Biochemist: What is the target, and where does the antibody sit on it?

Structural biologist: It is a toxin from Macrococcus, possibly just one domain of it. The antibody Fv covers the end of a helix, the loop after it, and strands near the C terminus. All structures and outcomes here come from computation, and none is a measurement.

Biochemist: These are the sequences, numbered sequentially along each chain, with no antibody numbering scheme.

Target: MPYGLSGLYLGNPNVILIKKKLPYKKSVEVLSEEIGHYFTSAGDITDYKKNAKQEAQARRKGYELIVNFDSLIEAWKFGIHNLYGMAEYFEVSQDFIMKSIDHLKQKYGLVVMHNNYRILLDPLNITQFHEVY

Starting design: VH: EVQLQESGPSLVKPSQTLSLTCSVTGDSITSGYWSWIRKFPGNKLEYMGYIFSDGFTYYHPSLKSRISITRDTSKNQHYLQLSSVTTEDTATYYCANQDFDYWGEGTLVTVSA VL: DIVLTQSPATLSVTPGDSVSLSCRASQSVNRFLHWYQQKSHESPRLLIKYASQSASGIPSRFSGSGSGTDFTLSINSVETEDFGMYFCQQQDLLPYTFGGGTKLEIK

Computed backbone of the complex, before any changes:
């Protein structure tokens, strides 16, 4: 990869380049970021990767591709209740998990109701509830 | 090691309120959710409800008008109250943790005149 | 509510036999099906979680299989300590529900 970059999104054609020999977890993180650029950009992403504002926007989008309320609920249902287990389940670093949850807290607040689940985001805790008709 | 223990009266009269305590050691009741289950004569198990780490509760719809689950986090205890009991509420009552890998010993509550 | 139907109701075996216990759900519960053992005067003991994962400290002669609606608990070479009640439980959708149980007894 040129210029020390781990990944690069080419807007035309729509191609993502990933540095060879990256560890698998880092490759997953790089891919999710580049997909974030695809959804937040219509042009050449090289300028976007140099723009701190556009990079932050793409990173936040990439977090939600991997760690979102649906995937958190799925992990929780399988008994995955700690940072180590989540990193293994999602196949990303623990740092990526922490940042993803921080992003969700900033966007949605500390208590979220999603698909009959009550989600606490600080600390992370999830339970099912059932509305009575 | 997580340990749970139920306590309360073993005999309750019809129309009274059944009240039980679950005492938890080895984990905090502000982590996960904590459940009540009962086993009727004839080996039928019924999930009654839970209290969640923030105090939010779920109750089985058939019990919702009569059940209350509360807690005292300073004592690390949670409580079951079932009002207006009948002989049909005679059962062994258990508390359990979120993953159901730790159960209390159970307490038989008989409802009779 | 999701109904879990266990069969047979009673299973009479000689120690050393291998057996299978059935649990059928009225709708898919995915892999969120768990198995418990309960002996007389004891609390339920978790054996198998998520259809096929052994719980902590459970002997390897216990195994589980299935997904969706049809589940099996297998006991390879039953030991005298294995006699008692066996229940399945679903944790996919509230209210969580239990099967009616299978009694494993000595022949």
């Amino acid at each position: 990869m040129p210029y020390g970059l781990s990944g690069l999104y080419l807007g035309n054609p729509n191609v993502i380049l990933i540095k060879k020999k990256l560890p698998y977890k880092k490759s997953v993180e790089v891919l999710s970021e580049e997909i974030g650029h695809y959804f937040t950009s219509a042009g050449d992403i090289t300028d976007y990767k140099k723009n701190a504002k556009q990079e932050a926007q793409a990173r936040r989008k990439g977090y939600e591709l991997i760690v979102n309320f649906d995937s958190l609920i799925e992990a929780w249902k399988f008994g995955i209740h700690n940072l180590y287990g989540m990193a293994e389940y999602f196949e990303v670093s623990q740092d990526f998990i922490m940042k993803s949850i921080d992003h969700l807290k900033q966007k949605y607040g500390l208590v979220v109701m999603h698909n009959n689940y009550r989600i606490l985001l600080d600390p992370l805790n999830i339970t099912q509830f059932h509305e009575v008709y | 090691e997580v340990q749970l223990q139920e306590s309360g009266p073993s005999l309750v009269k019809p129309s009274q309120t059944l009240s039980l305590t679950c005492s938890v050691t080895g984990d905090s009741i502000t982590s996960g959710y904590w459940s009540w289950i009962r086993k009727f004569p004839g080996n039928k198990l019924e999930y009654m409800g839970y209290i969640f780490s923030d105090g939010f509760t779920y109750y089985h719809p058939s019990l919702k008008s009569r059940i209350s689950i509360t807690r005292d986090t300073s004592k690390n205890q949670h409580y079951l109250q079932l009002s207006s009991v009948t002989t049909e509420d005679t059962a062994t009552y258990y508390c359990a943790n979120q993953d159901f890998d730790y159960w209390g010993e159970g307490t038989l509550v008989t409802v009779s005149a | 509510d999701i109904v879990l139907t266990q069969s047979p109701a009673t299973l009479s075996v000689t120690p050393g036999d291998s057996v299978s216990l059935s649990c059928r759900a009225s709708q898919s519960v995915n892999r969120f099906l768990h198995w418990y053992q309960q002996k007389s005067h004891e609390s339920p003991r978790l054996l198998i979680k998520y259809a096929s994962q052994s719980a902590s400290g459970i002997p390897s002669r216990f195994s589980g299989s299935g997904s969706g609606t049809d589940f099996t608990l297998s006991i390879n070479s039953v030991e005298t300590e294995d006699f008692g009640m066996y229940f399945c439980q679903q944790q996919d959708l509230l209210p969580y529900t239990f099967g009616g149980g299978t009694k494993l007894e000595i022949k």

How do they meet?

Structural biologist: VH mostly faces the target's strands, with VH F52 lying against R118, L120 and N125 through T127, and VH D54 forming a salt bridge with R118. VL faces target K77 and F78 and also reaches Q128.

Biochemist: What does Y to H at position 50 of VL do?

Structural biologist: The mutant is predicted to bind more tightly and becomes the best design so far. In CDR-L2, tyrosine hydrogen-bonded to the backbone of target K77, F78 and G79. Histidine keeps only the K77 bond, and still packs on F78. Meanwhile VH gains contacts: the G32 backbone bonds to target N125, Y33 meets T127, and D99 bonds to H81. Perhaps the smaller ring lets the whole Fv settle more closely.

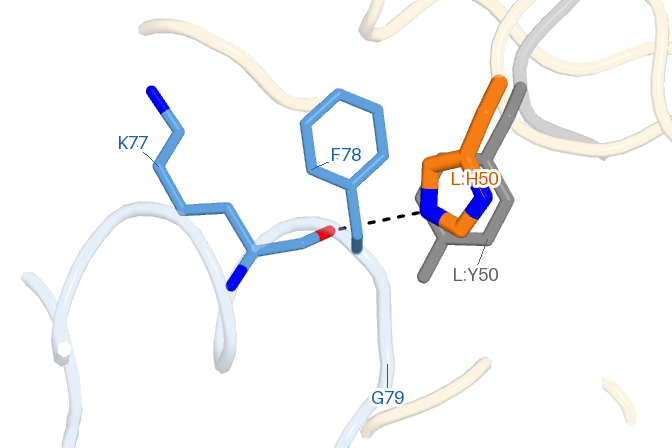
Y to H at VL position 50 beside target K77, F78 and G79, with the old side chain gray, the new one orange and target residues blue. Only one of the repeated predictions is pictured each time, with dashes for its possible hydrogen bonds; only those that persist from model to model count as bonds in the text.

Biochemist: And D to G at position 92 of VL?

Structural biologist: The calculation strongly disfavors it. This CDR-L3 aspartate formed a salt bridge with target K77, while its backbone bonded to K77 and Q128. The mutant has no reliable modelled placement, so its contacts are unknown. Glycine removes the charge and may loosen the loop, and either could be responsible.

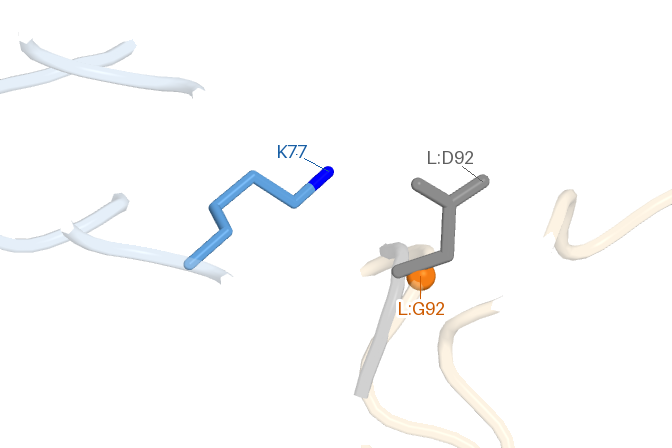
D to G at VL position 92 near target K77, with the mutant laid onto the earlier design's pose.

Biochemist: What about S to L at position 53 of VH?

Structural biologist: It is predicted to bind more weakly. Serine, in CDR-H2, only grazed target L120 and N125, and leucine packs against both. However, the bond to N125 passes from the backbone of VH G32 to that of S31, VH Q98 loses a bond to target W76, and VH D99 loses its bond to H81. The extra bulk may be nudging VH out of place.

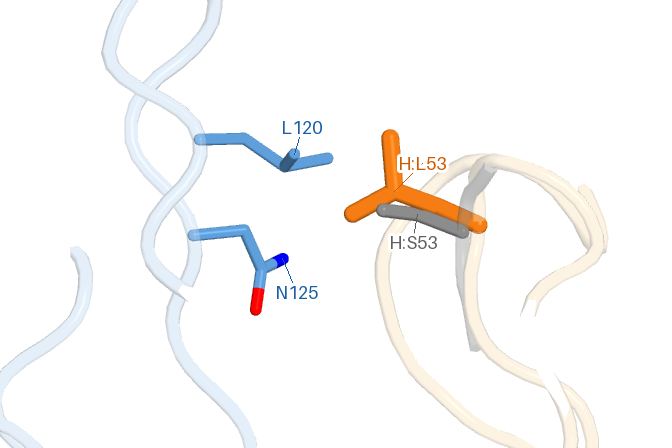
S to L at VH position 53, with target L120 and N125.

Biochemist: How does Y to N at position 33 of VH fare?

Structural biologist: It is superior by the score, and we carry it forward with VL H50. The CDR-H1 tyrosine rested against target T127, whereas asparagine hydrogen-bonds to it. Threonine carries a hydroxyl, so a short amide plausibly suits it better than a broad ring.

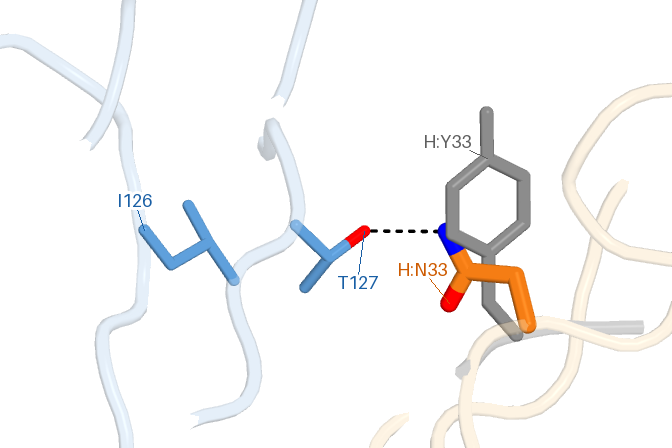
Y to N at VH position 33, with target I126 and T127.

Biochemist: Then Y to D at position 58 of VH?

Structural biologist: The calculation favors it, so it joins the best design so far. Tyrosine, in CDR-H2, hardly reached target H130. Aspartate bonds to both the backbone and side chain of H130, and packs against it and F129. VH Y59, VH P61 and VL P95 also make contact with H130, although VH Q98 gives up its bonds to target W76 and H81. The short polar side chain seems to let this target loop draw closer.

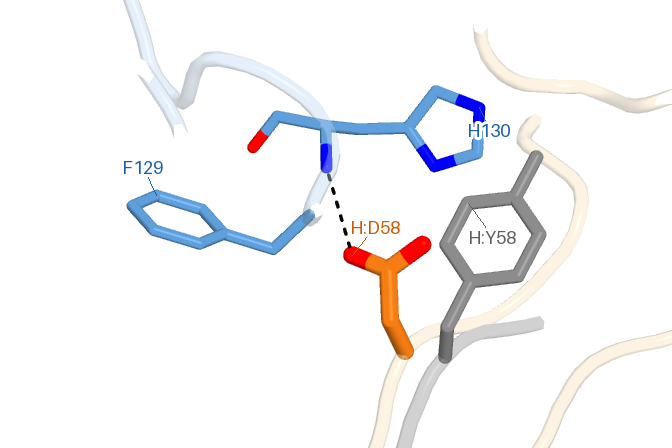
Y to D at VH position 58, with target F129 and H130.

Biochemist: What happens with L to H at position 94 of VL?

Structural biologist: Weaker binding is predicted. This CDR-L3 leucine lay against target Q128, F129 and H130. Histidine keeps the packing and backbone bond at Q128 but loses F129 and H130. VH Q98 regains its bond to target H81, while VH G32 loses its bond to N125. A flat polar ring probably fits beside F129 less well than a branched hydrocarbon.

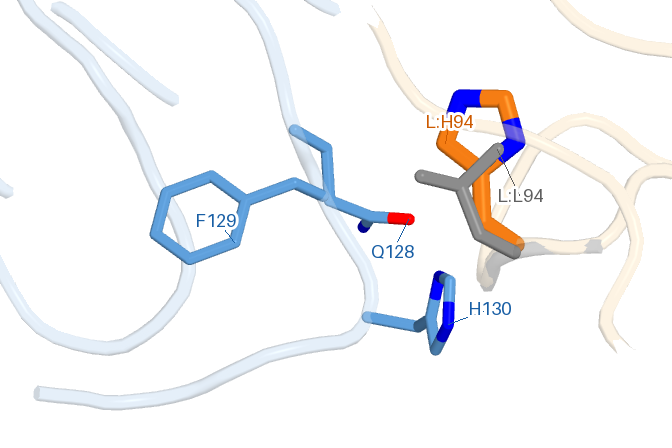
L to H at VL position 94, with target Q128, F129 and H130.

Biochemist: And S to D at position 53 of VH?

Structural biologist: By the score, it is inferior. In the best design so far, serine hydrogen-bonds to target N125. Aspartate does too, and adds packing on L120 and N125, but the VH G32 bond to N125 disappears. As with leucine, I suspect crowding, perhaps compounded by a negative charge next to VH D54.

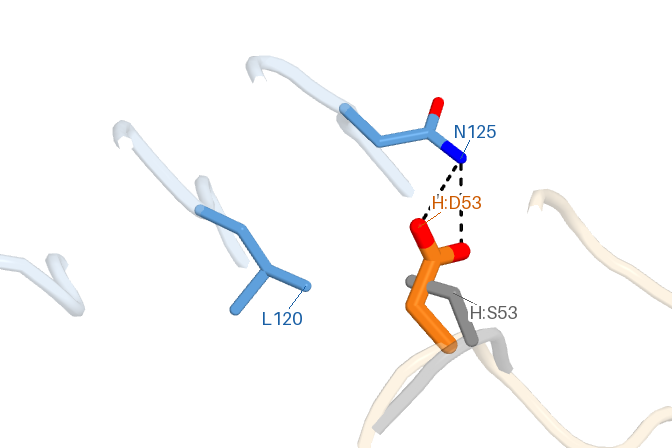
S to D at VH position 53, with target L120 and N125.

Biochemist: What does Q to I at position 98 of VH do?

Structural biologist: The score hardly moves, so glutamine stays. It packed on target H81 from CDR-H3, whereas isoleucine merely brushes T127. VH N33 switches its bond from target T127 to N125, VH G32 lets go of N125, and VL P95 leaves H130. The glutamine's contact with H81 appears dispensable.

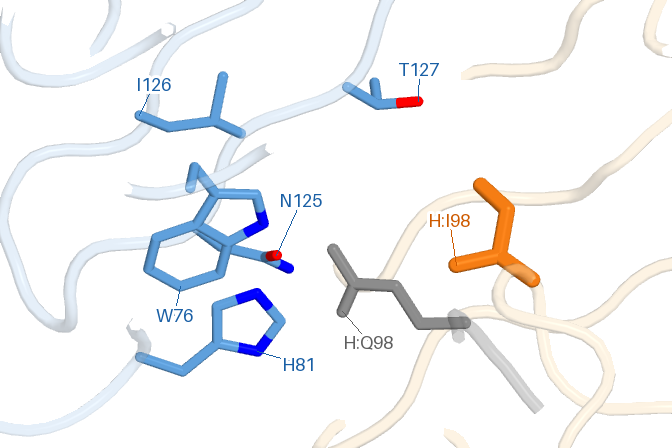
Q to I at VH position 98, with target W76, H81, N125, I126 and T127.

Biochemist: And next door, D to Q at position 99 of VH?

Structural biologist: Predicted binding is about the same, and aspartate is retained. Its hydrogen bond to target H81 gives way to simple packing, and the VH G32 bond to N125 is lost. That suggests H81 does not need an acidic partner here.

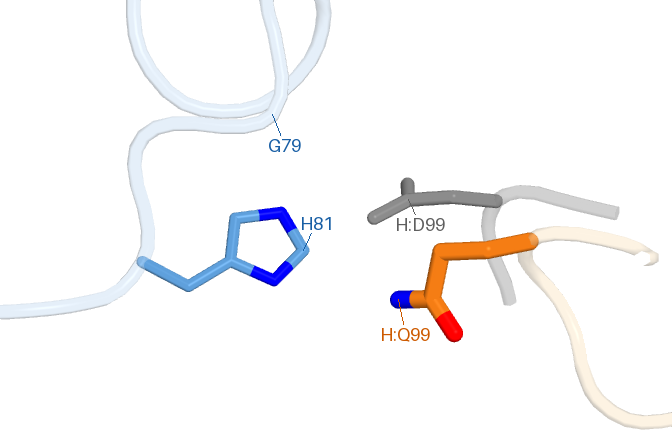
D to Q at VH position 99, with target G79 and H81.

Biochemist: How about F to W at position 32 of VL?

Structural biologist: The calculation shows no real preference, so we keep phenylalanine. Either ring, in CDR-L1, packs on target K77 and F78. Tryptophan also reaches E74, but that extra surface brings no evident benefit.

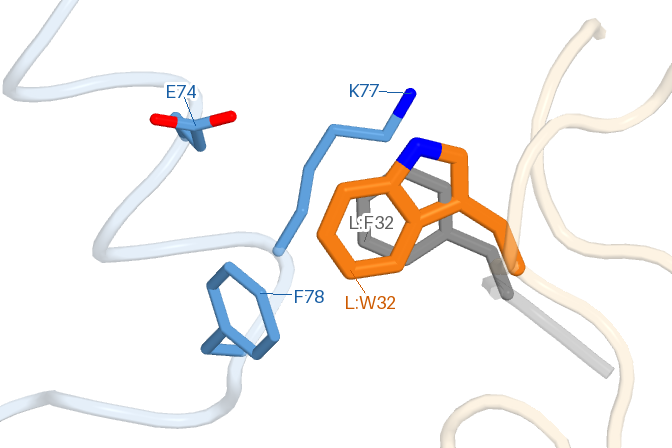
F to W at VL position 32, with target E74, K77 and F78.

Biochemist: What comes of D to L at position 58 of VH?

Structural biologist: This mutant is predicted to bind much more weakly. Leucine still touches target F129, but its side chain cannot form the aspartate's hydrogen bonds, and it loses H130 altogether. VH F56 leaves F129, VH G32 loses N125, and VH N33 shifts from T127 to N125. New bonds from VL H50 to target F78 and VL L94 to H130 apparently do not compensate. I infer that H130 needs a polar partner here.

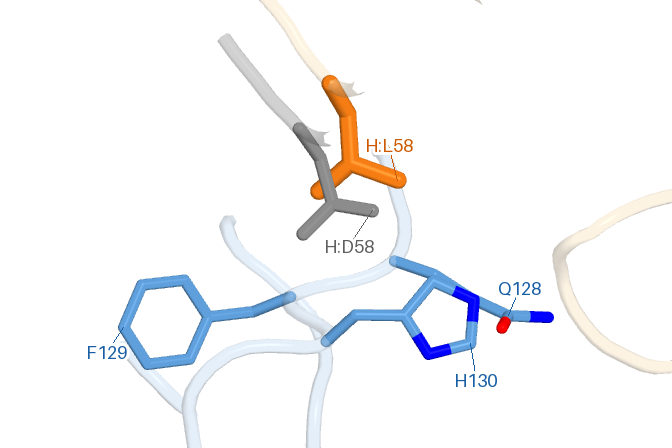
D to L at VH position 58, with target Q128, F129 and H130.

Biochemist: And D to N at position 58 of VH?

Structural biologist: It is roughly level by the score, and aspartate remains. Asparagine keeps the F129 packing and the bond to the target's H130 backbone. The bond to the H130 side chain goes, as do the contacts from VH Y59, VH P61 and VL P95. Taken with tyrosine and leucine, this suggests that a short side chain bonding to that backbone matters more than charge.

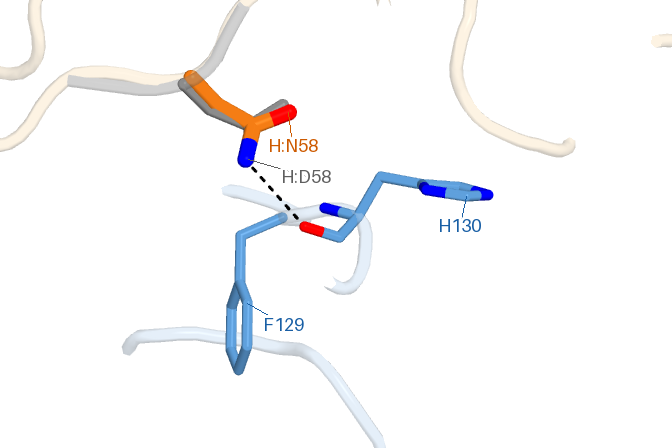
D to N at VH position 58, with target F129 and H130.

Biochemist: What about S to Y at position 53 of VH?

Structural biologist: It is heavily disfavored by the calculation. Tyrosine trades serine's bond to target N125 for one to the P123 backbone, and packs on L120 and N125. VH G32 again loses its bond. Every larger residue tried here adds packing yet fares worse, the largest most of all, which points to limited room.

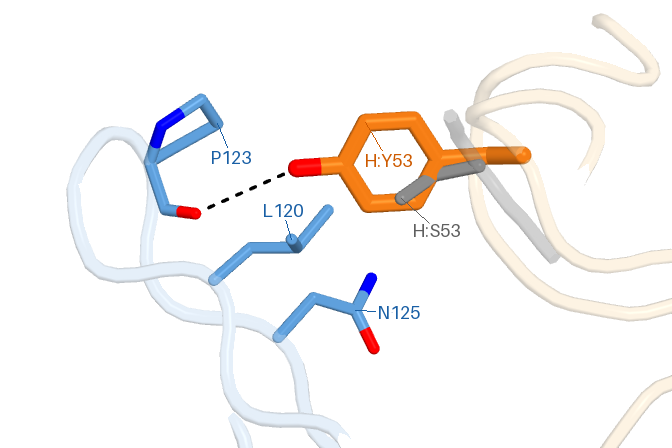
S to Y at VH position 53, with target L120, P123 and N125.

Biochemist: And G to A at position 32 of VH?

Structural biologist: Predicted binding is essentially unchanged, so glycine stays. Its CDR-H1 backbone bonded to target N125, while alanine makes no consistent contact. VH N33 moves from T127 to N125, and VL P95 leaves H130. Losing the glycine's bond is therefore unlikely to explain the position 53 results by itself.

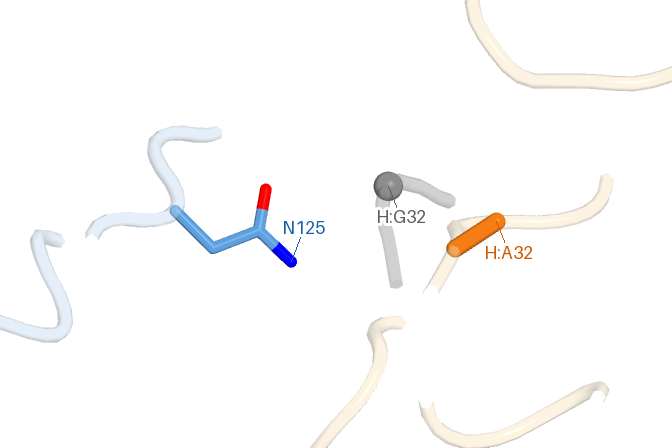
G to A at VH position 32, with target N125.

Biochemist: Which design is best overall?

Structural biologist: The one with Y to H at position 50 of VL, Y to N at position 33 of VH, and Y to D at position 58 of VH. It is far superior to the start by the score, and its interface is modelled with confidence.

Final design: VH: EVQLQESGPSLVKPSQTLSLTCSVTGDSITSGNWSWIRKFPGNKLEYMGYIFSDGFTDYHPSLKSRISITRDTSKNQHYLQLSSVTTEDTATYYCANQDFDYWGEGTLVTVSA VL: DIVLTQSPATLSVTPGDSVSLSCRASQSVNRFLHWYQQKSHESPRLLIKHASQSASGIPSRFSGSGSGTDFTLSINSVETEDFGMYFCQQQDLLPYTFGGGTKLEIK

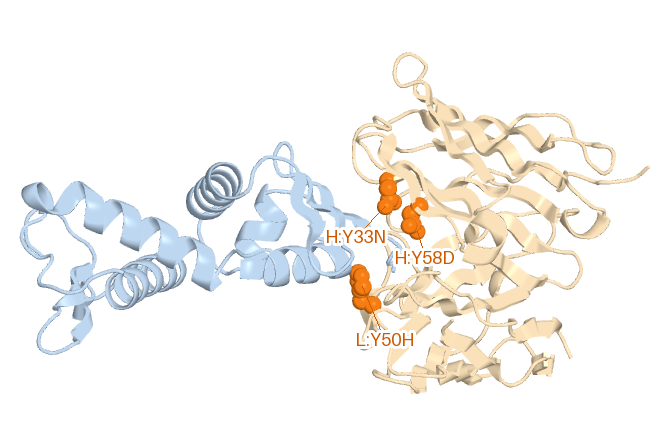
The whole final complex, with the target pale blue, the binder pale orange and side chains that differ from the start as orange spheres.

Biochemist: So what does this target want from a binder?

Structural biologist: The predictions favor compact polar side chains in place of three tyrosines: histidine at VL 50 by target K77 and F78, asparagine at VH 33 by T127, and aspartate or asparagine at VH 58 by H130. They also favor keeping VL D92 opposite K77, hydrophobic VL L94 against F129, and a small serine at VH 53 beside N125.

VH Y50, F52, D54 and F56 cover the target's strands in the model, but no substitution tests their importance. VH 32, 98 and 99 and VL 32 tolerate the changes tried. The predictions argue against extra bulk at VH 53, leucine at VH 58, histidine at VL 94 and glycine at VL 92.